The starting design is an 88-residue helical minibinder against LexA, the SOS-response repressor and protease, from Paenibacillus.

Target sequence, possibly a single domain: MTLESIFGKVVKSIRINKNITQAQLAAESTLERTYISELENGKYQPTLTSLFDIARGLGIKPSDLVKLVELEFENQSNR

Starting binder: MISEEEQRRLGREAAEIVARRRGVPLERLMPPVEEVLGAIARGRPLHGSAAEIAELARTGTPEEAAEKFEEMLEIYDADVEEEEAAAQ

Modelled complex:
């Protein structure tokens, strides 16, 4: 998987686990829902600013979001 | 340099091409189309397909912008459908 796909998978997993819709995440992060959709599907890498905004919308630290992405990246490398 | 009004008009023309290709009225493609056109019109920091569509409205053709709208809408529609199914 690409890094943008890994990021999207991680964001989607956190969002679903917290019972947050894409619309709610978009509202809380002040990002377009279409952009959230594209990020979750791995179409784009987030800007650093968007990463911080998404973390805020998910209610987690940006550092924790990056850590989870790193862990998923390592998991893909061990396959 | 084109005005925000003209850029929105060109973006809407691209969305109308998509609606025509799908055989549906443009209204069936809201709200994702309105989200992108609204962001363009307000000149807000743009991301993803909204940024690319805005650039294509300035430098390309309505057909090029329509292709980008189609790509965005396919992803958006799939996610909306999945989310609605999960809420059942």
């Amino acid at each position: 998987m690409t890094l943008e796909s890994i990021f999207g998978k991680v964001v989607k997993s956190i969002r679903i686990n917290k019972n947050i819709t894409q619309a709610q995440l978009a509202a809380e992060s002040t990002l377009e829902r279409t952009y959230i959709s594209e990020l979750e599907n791995g179409k784009y890498q987030p800007t650093l600013t968007s990463l911080f905004d998404i973390a805020r919308g998910l209610g987690i630290k940006p550092s924790d979001l990056v850590k989870l992405v790193e862990l998923e990246f390592e998991n893909q490398s061990n396959r | 340099m084109i005005s925000e009004e003209e850029q929105r008009r060109l973006g809407r023309e691209a969305a109308e091409i998509v609606a025509r290709r799908r055989g549906v009225p443009l209204e069936r493609l809201m709200p994702p189309v309105e989200e992108v056109l609204g962001a363009i019109a307000r000149g807000r920091p743009l991301h993803g397909s909204a940024a690319e569509i805005a650039e294509l409205a300035r430098t390309g053709t309505p057909e090029e912008a329509a292709e980008k709208f189609e790509e965005m809408l396919e992803i958006y529609d799939a996610d909306v459908e999945e989310e609605e199914a999960a809420a059942q």

The binder's fourth helix makes much of the interface: I75 rests against the target's S37, E38, N41 and K43, while E71, E82 and E83 meet positively charged target side chains. From elsewhere in the binder, E35, H47, S49 and E52 reach the target between E32 and Y44. Every structure and binding outcome here is computed rather than measured.

## Step 1: V24R+D79S

Problem: True or false: V24R+D79S would boost predicted affinity for the target.

Solution: True, it goes up. Binder D79 hydrogen-bonds to target Q22, S37 and N41, but sits near the target's negative E40. Serine keeps only the Q22 bond and sheds the charge, which may relieve repulsion. Binder loop position 24 makes no lasting target contact either way, though neither substitution can be credited alone. The variant becomes the current lead.

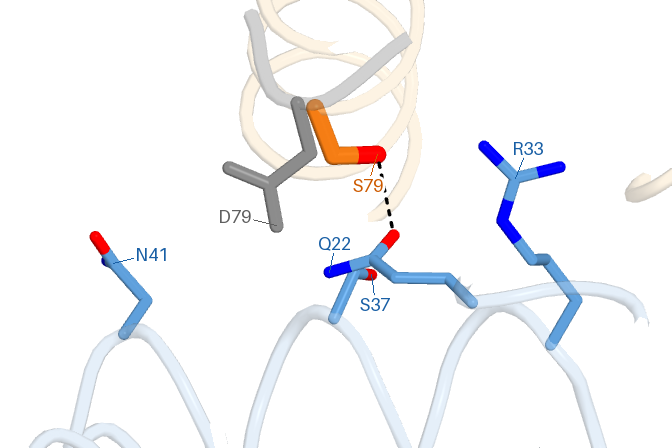
D79S, with the old side chain gray, the new one orange, and target Q22, R33, S37 and N41 blue. These views use one predicted model apiece and draw its polar contacts as dashes; the text goes by what most predictions agree on, which may be fewer bonds.

## Step 2: S49M+E52L

Problem: Evaluate S49M+E52L: is the predicted binder better, worse or equivalent?

Solution: Far worse. In the binder's third helix, S49 hydrogen-bonds to target E38, K43 and Y44, and E52 also bonds to Y44. The variant cannot be placed reliably on the target, plausibly because two greasy side chains cannot sustain that polar network.

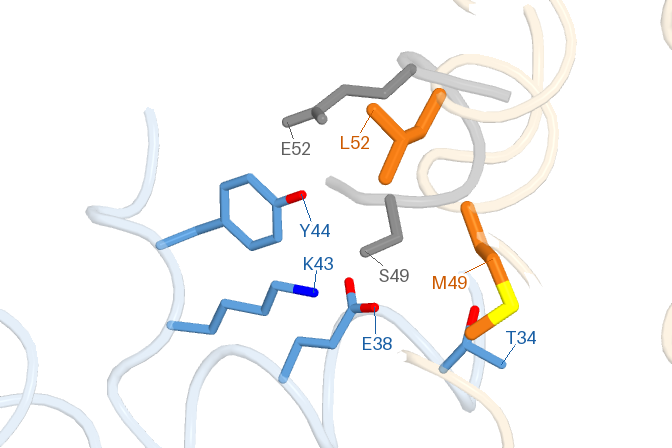
S49M+E52L overlaid on the earlier pose, beside target T34, E38, K43 and Y44.

## Step 3: H47I

Problem: Would the design be expected to bind better or worse after H47I?

Solution: Much worse. The binder's loop residue H47 lies against target L31, E32 and Y35 and hydrogen-bonds to E32. Isoleucine has neither a flat ring nor polar side-chain atoms, which may be why no dependable binding mode emerges.

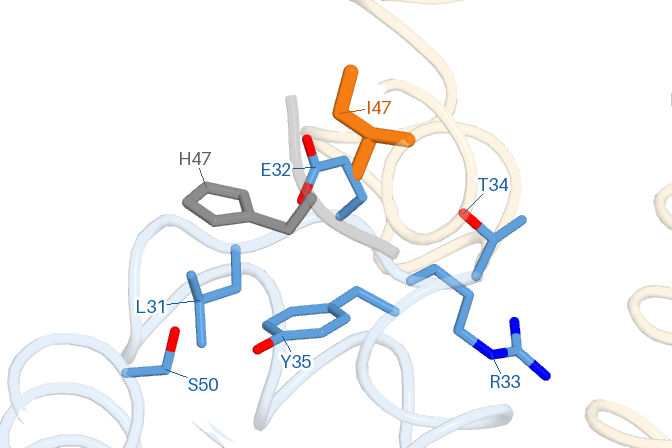
H47I overlaid on the earlier pose, with target residues including L31, E32 and Y35.

## Step 4: E83W

Problem: Does E83W weaken or strengthen the modelled association?

Solution: It weakens it sharply. Binder E83, on the fourth helix, forms salt bridges with target R15 and R33, nestles against T21 and Q22, and hydrogen-bonds to the Q22 backbone. Bulky, uncharged tryptophan seems ill suited to this positive site, and the binder's placement becomes uncertain.

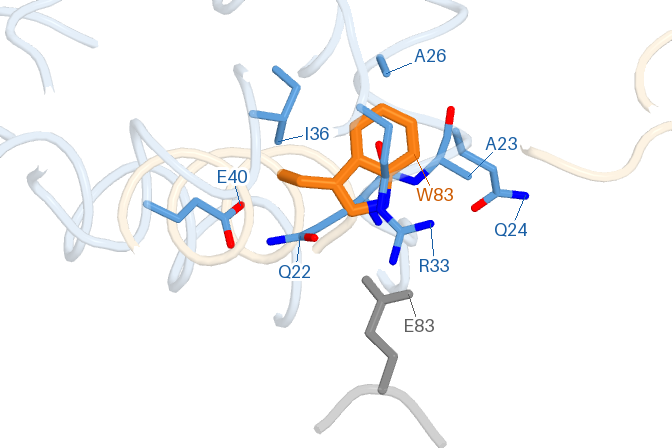
E83W overlaid on the earlier pose, with target residues including Q22, A23 and R33.

## Step 5: P31E

Problem: True or false: P31E would raise computed affinity.

Solution: True, it rises. Position 31, in the binder's second helix, has no steady target contact before or after. Nearby, binder E35 gains a hydrogen bond to the backbone of target R33, while binder P32, L46 and H47 each give up contact. Removing proline may let the helix settle differently, but the contacts offer no clear explanation. P31E joins the current lead.

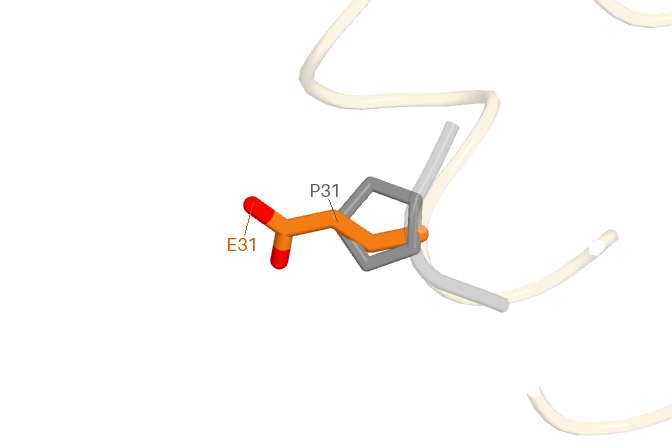
P31E, with no target residue near enough to draw.

## Step 6: E35W

Problem: Evaluate E35W: better, worse or equivalent in predicted binding?

Solution: Worse by a wide margin. On the binder's second helix, tryptophan still leans on target E32 but loses glutamate's hydrogen bond to the R33 backbone. Binder H47 and S49 gain contacts without rescuing the design, suggesting that position 35 needs more than packing.

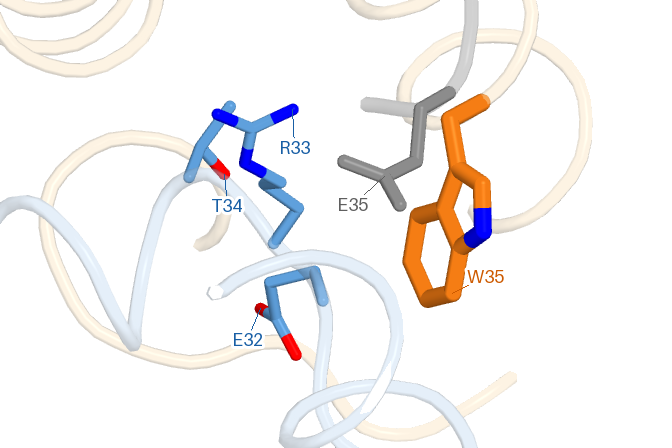
E35W beside target E32, R33 and T34.

## Step 7: V80E

Problem: Is binding predicted to be better or worse after V80E?

Solution: Worse, apparently. V80, on the binder's fourth helix, only grazes target R33. Glutamate packs against that arginine and forms a salt bridge, but binder E83 loses its own bridge to it. The new charge appears to compete for a partner that is already well served.

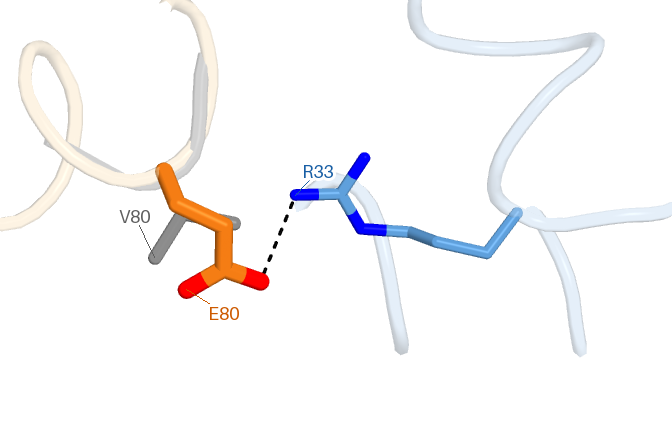
V80E beside target R33.

## Step 8: S79A

Problem: Does S79A weaken or strengthen the predicted association?

Solution: It does neither. Binder S79 hydrogen-bonds to target Q22, whereas alanine just brushes Q22 and S37. That bond seems to add little, and the current lead keeps its serine.

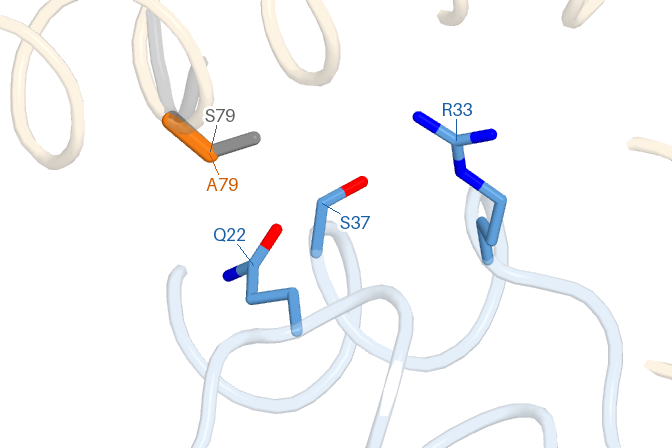
S79A beside target Q22, R33 and S37.

## Step 9: E35S+E83D

Problem: True or false: E35S+E83D would improve modelled affinity.

Solution: False; it falls steeply. Binder S35 hardly reaches target E32 and lacks the bond to the R33 backbone. Binder D83 keeps a salt bridge to target R33 and bonds to the Q22 and A23 backbone, but loses R15. Shorter reach may hurt at either position; the pair leaves the blame unassigned.

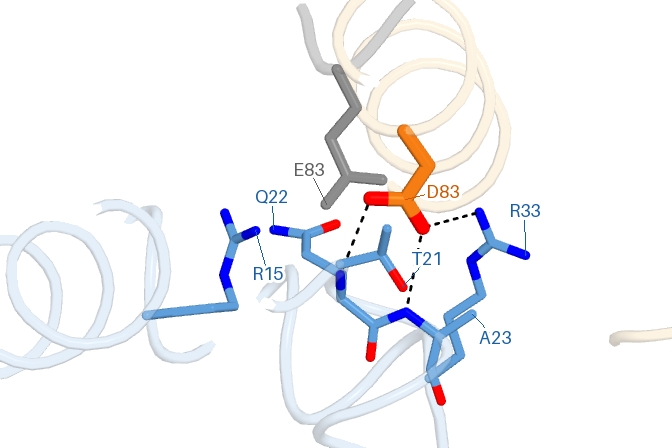
E83D among target R15, T21, Q22, A23 and R33.

## Step 10: A39L+E71D

Problem: Evaluate A39L+E71D: should we expect a better, worse or equivalent binder?

Solution: About equivalent. Leucine on the binder's second helix packs against target E32, which alanine scarcely reaches. On the fourth helix, shortening E71 to aspartate costs the salt bridge to target K43. A gain may offset a loss, or both may be small. Neither substitution is kept.

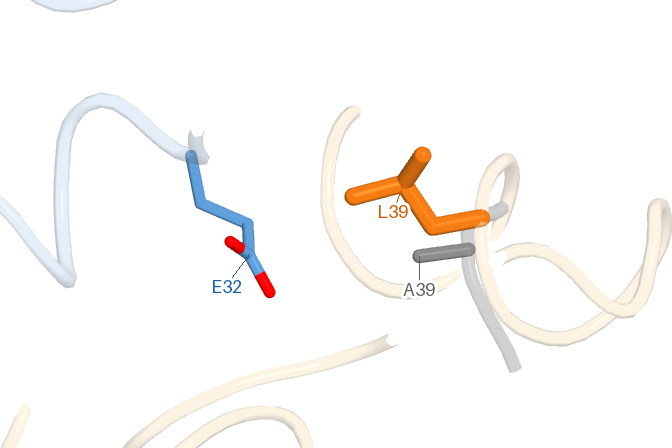
A39L beside target E32.

## Step 11: K68Q

Problem: Would modelled binding be better or worse after K68Q?

Solution: Better. K68, on the binder's fourth helix, holds a positive charge close to the target's positive K43. Neutral glutamine removes that pairing and hydrogen-bonds to target Y44, and both effects plausibly help. K68Q is carried into the current lead.

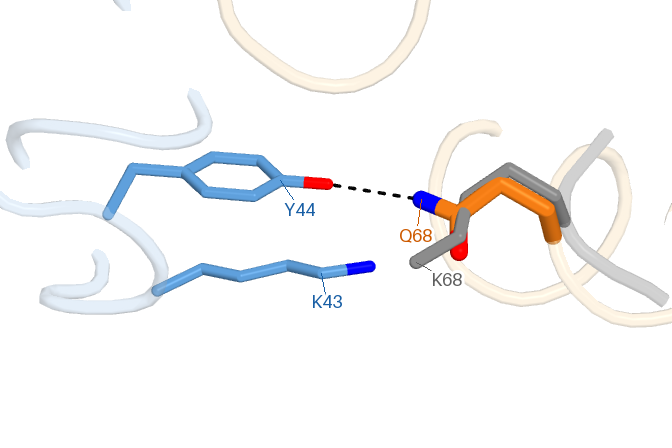
K68Q beside target K43 and Y44.

## Step 12: E71D

Problem: Does E71D alone weaken or strengthen the computed association?

Solution: It weakens it greatly. Binder E71 forms a salt bridge with target K43, but D71 lies against target Q22 instead, suggesting that the binder has moved. The bond from binder Q68 to target Y44 also disappears. Step 10 tolerates this substitution with L39 and K68 in the binder, so its cost seems to depend on context.

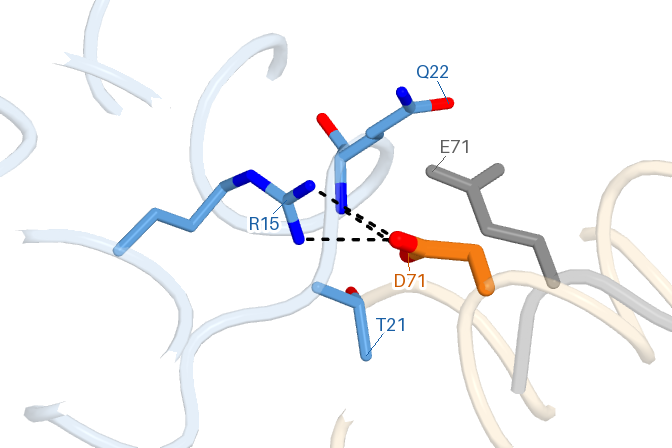
E71D near target R15, T21 and Q22, with the old binder overlaid on the new pose.

## Step 13: S49V+I75K

Problem: True or false: S49V+I75K would increase predicted affinity.

Solution: False; it plunges, and no convincing complex forms. Valine lacks the hydroxyl that binder S49 offers target E38. Lysine puts a flexible, charged chain where binder I75 fits against target S37, E38, N41 and the positive K43. Either change could be responsible.

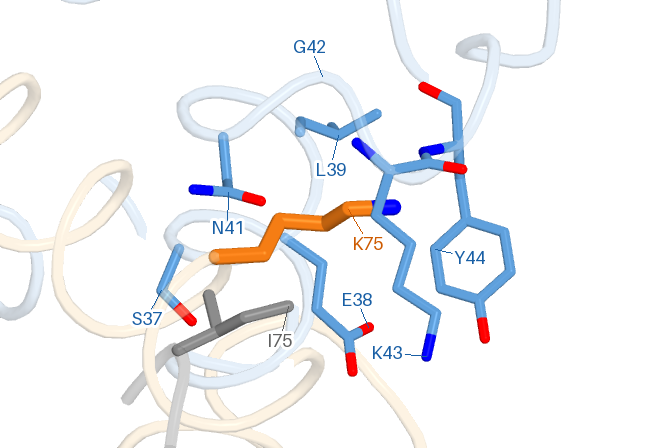
I75K overlaid on the earlier pose, with target residues including S37, E38, N41 and K43.

## Step 14: E83S

Problem: Evaluate E83S: is the modelled binder better, worse or equivalent?

Solution: Far worse. Serine holds none of glutamate's contacts with target R15, T21, Q22 and R33. The binder shifts, and its E35 loses hold of target E32 and R33, which suggests that E83 anchors more than its own corner.

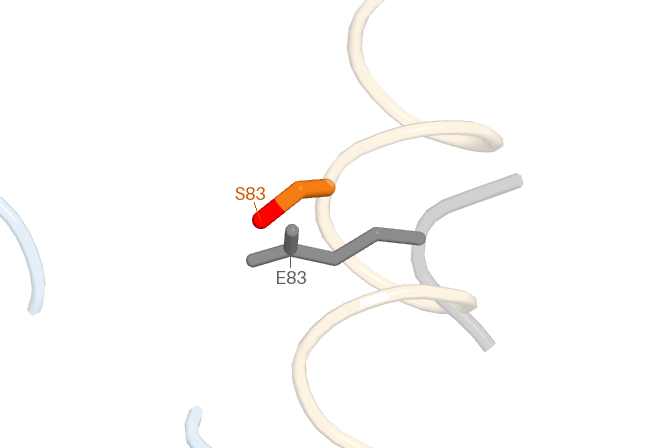
E83S with the old binder overlaid on the new pose and no target residue near enough to draw.

## Step 15: G48F+I75T

Problem: Should we expect better or worse binding after G48F+I75T?

Solution: Much worse, with no trustworthy placement on the target. The binder's loop residue G48 skims target Y35, E38 and Y44, where a phenyl ring may not fit. Threonine at binder position 75 offers less nonpolar surface to target S37, E38, N41 and K43. The two effects cannot be separated here.

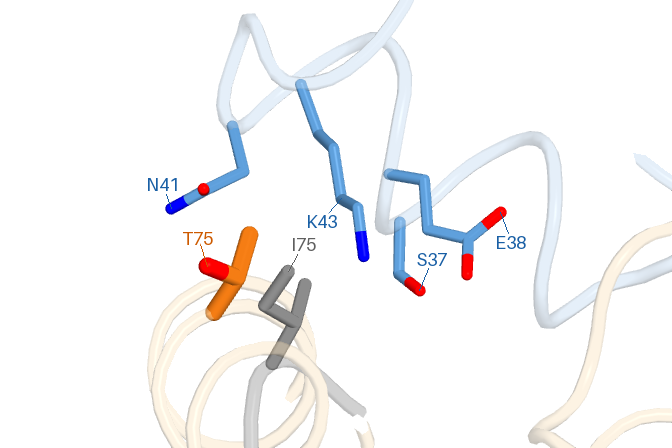
I75T overlaid on the earlier pose, beside target S37, E38, N41 and K43.

## Step 16: E83L

Problem: Does E83L weaken or strengthen the predicted association?

Solution: It weakens it severely, leaving the binding mode unresolved. Leucine is close to glutamate in size, but its side chain cannot pair with target R15 and R33 or hydrogen-bond to the Q22 backbone. Together with the other variants at binder position 83, this points to a need for charge and probably reach.

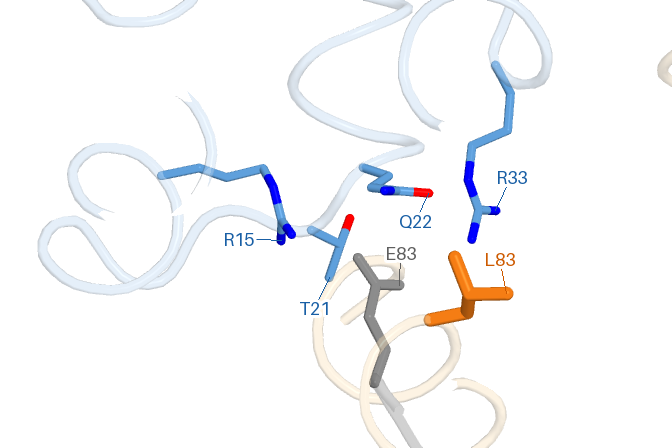
E83L overlaid on the earlier pose, beside target R15, T21, Q22 and R33.

## What this target wants

The best design, reached in step 11, carries V24R+P31E+K68Q+D79S and is predicted to bind far better than the start, with a confidently modelled interface.

Final binder: MISEEEQRRLGREAAEIVARRRGRPLERLMEPVEEVLGAIARGRPLHGSAAEIAELARTGTPEEAAEQFEEMLEIYDASVEEEEAAAQ

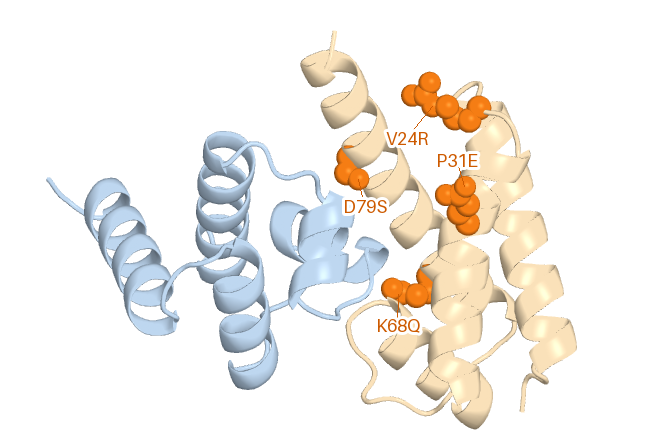
The final complex, with the target pale blue, the binder pale orange, and side chains that differ from the start as orange spheres.

The predictions favor glutamate at three binder positions: E83 between target R15 and R33, E35 bonding to target T34 and the R33 backbone, and E71 paired with target K43. The case is strongest for E83, where every variant tried fares far worse. Binder E82 and R44 also form salt bridges, with target K12 and E32 respectively, though neither is tested.

The predictions also favor keeping binder H47 against target Y35 and, on evidence from paired substitutions only, tiny G48, polar S49 and E52, and hydrophobic I75. Neutral glutamine suits binder position 68, near target K43, and small serine or alanine suits position 79. Away from direct contact, glutamate does better than proline at binder position 31.

They argue against placing like charges together, shortening the anchoring glutamates, trading hydrogen bonds for hydrophobic bulk, and adding a salt bridge that takes its partner from an existing one.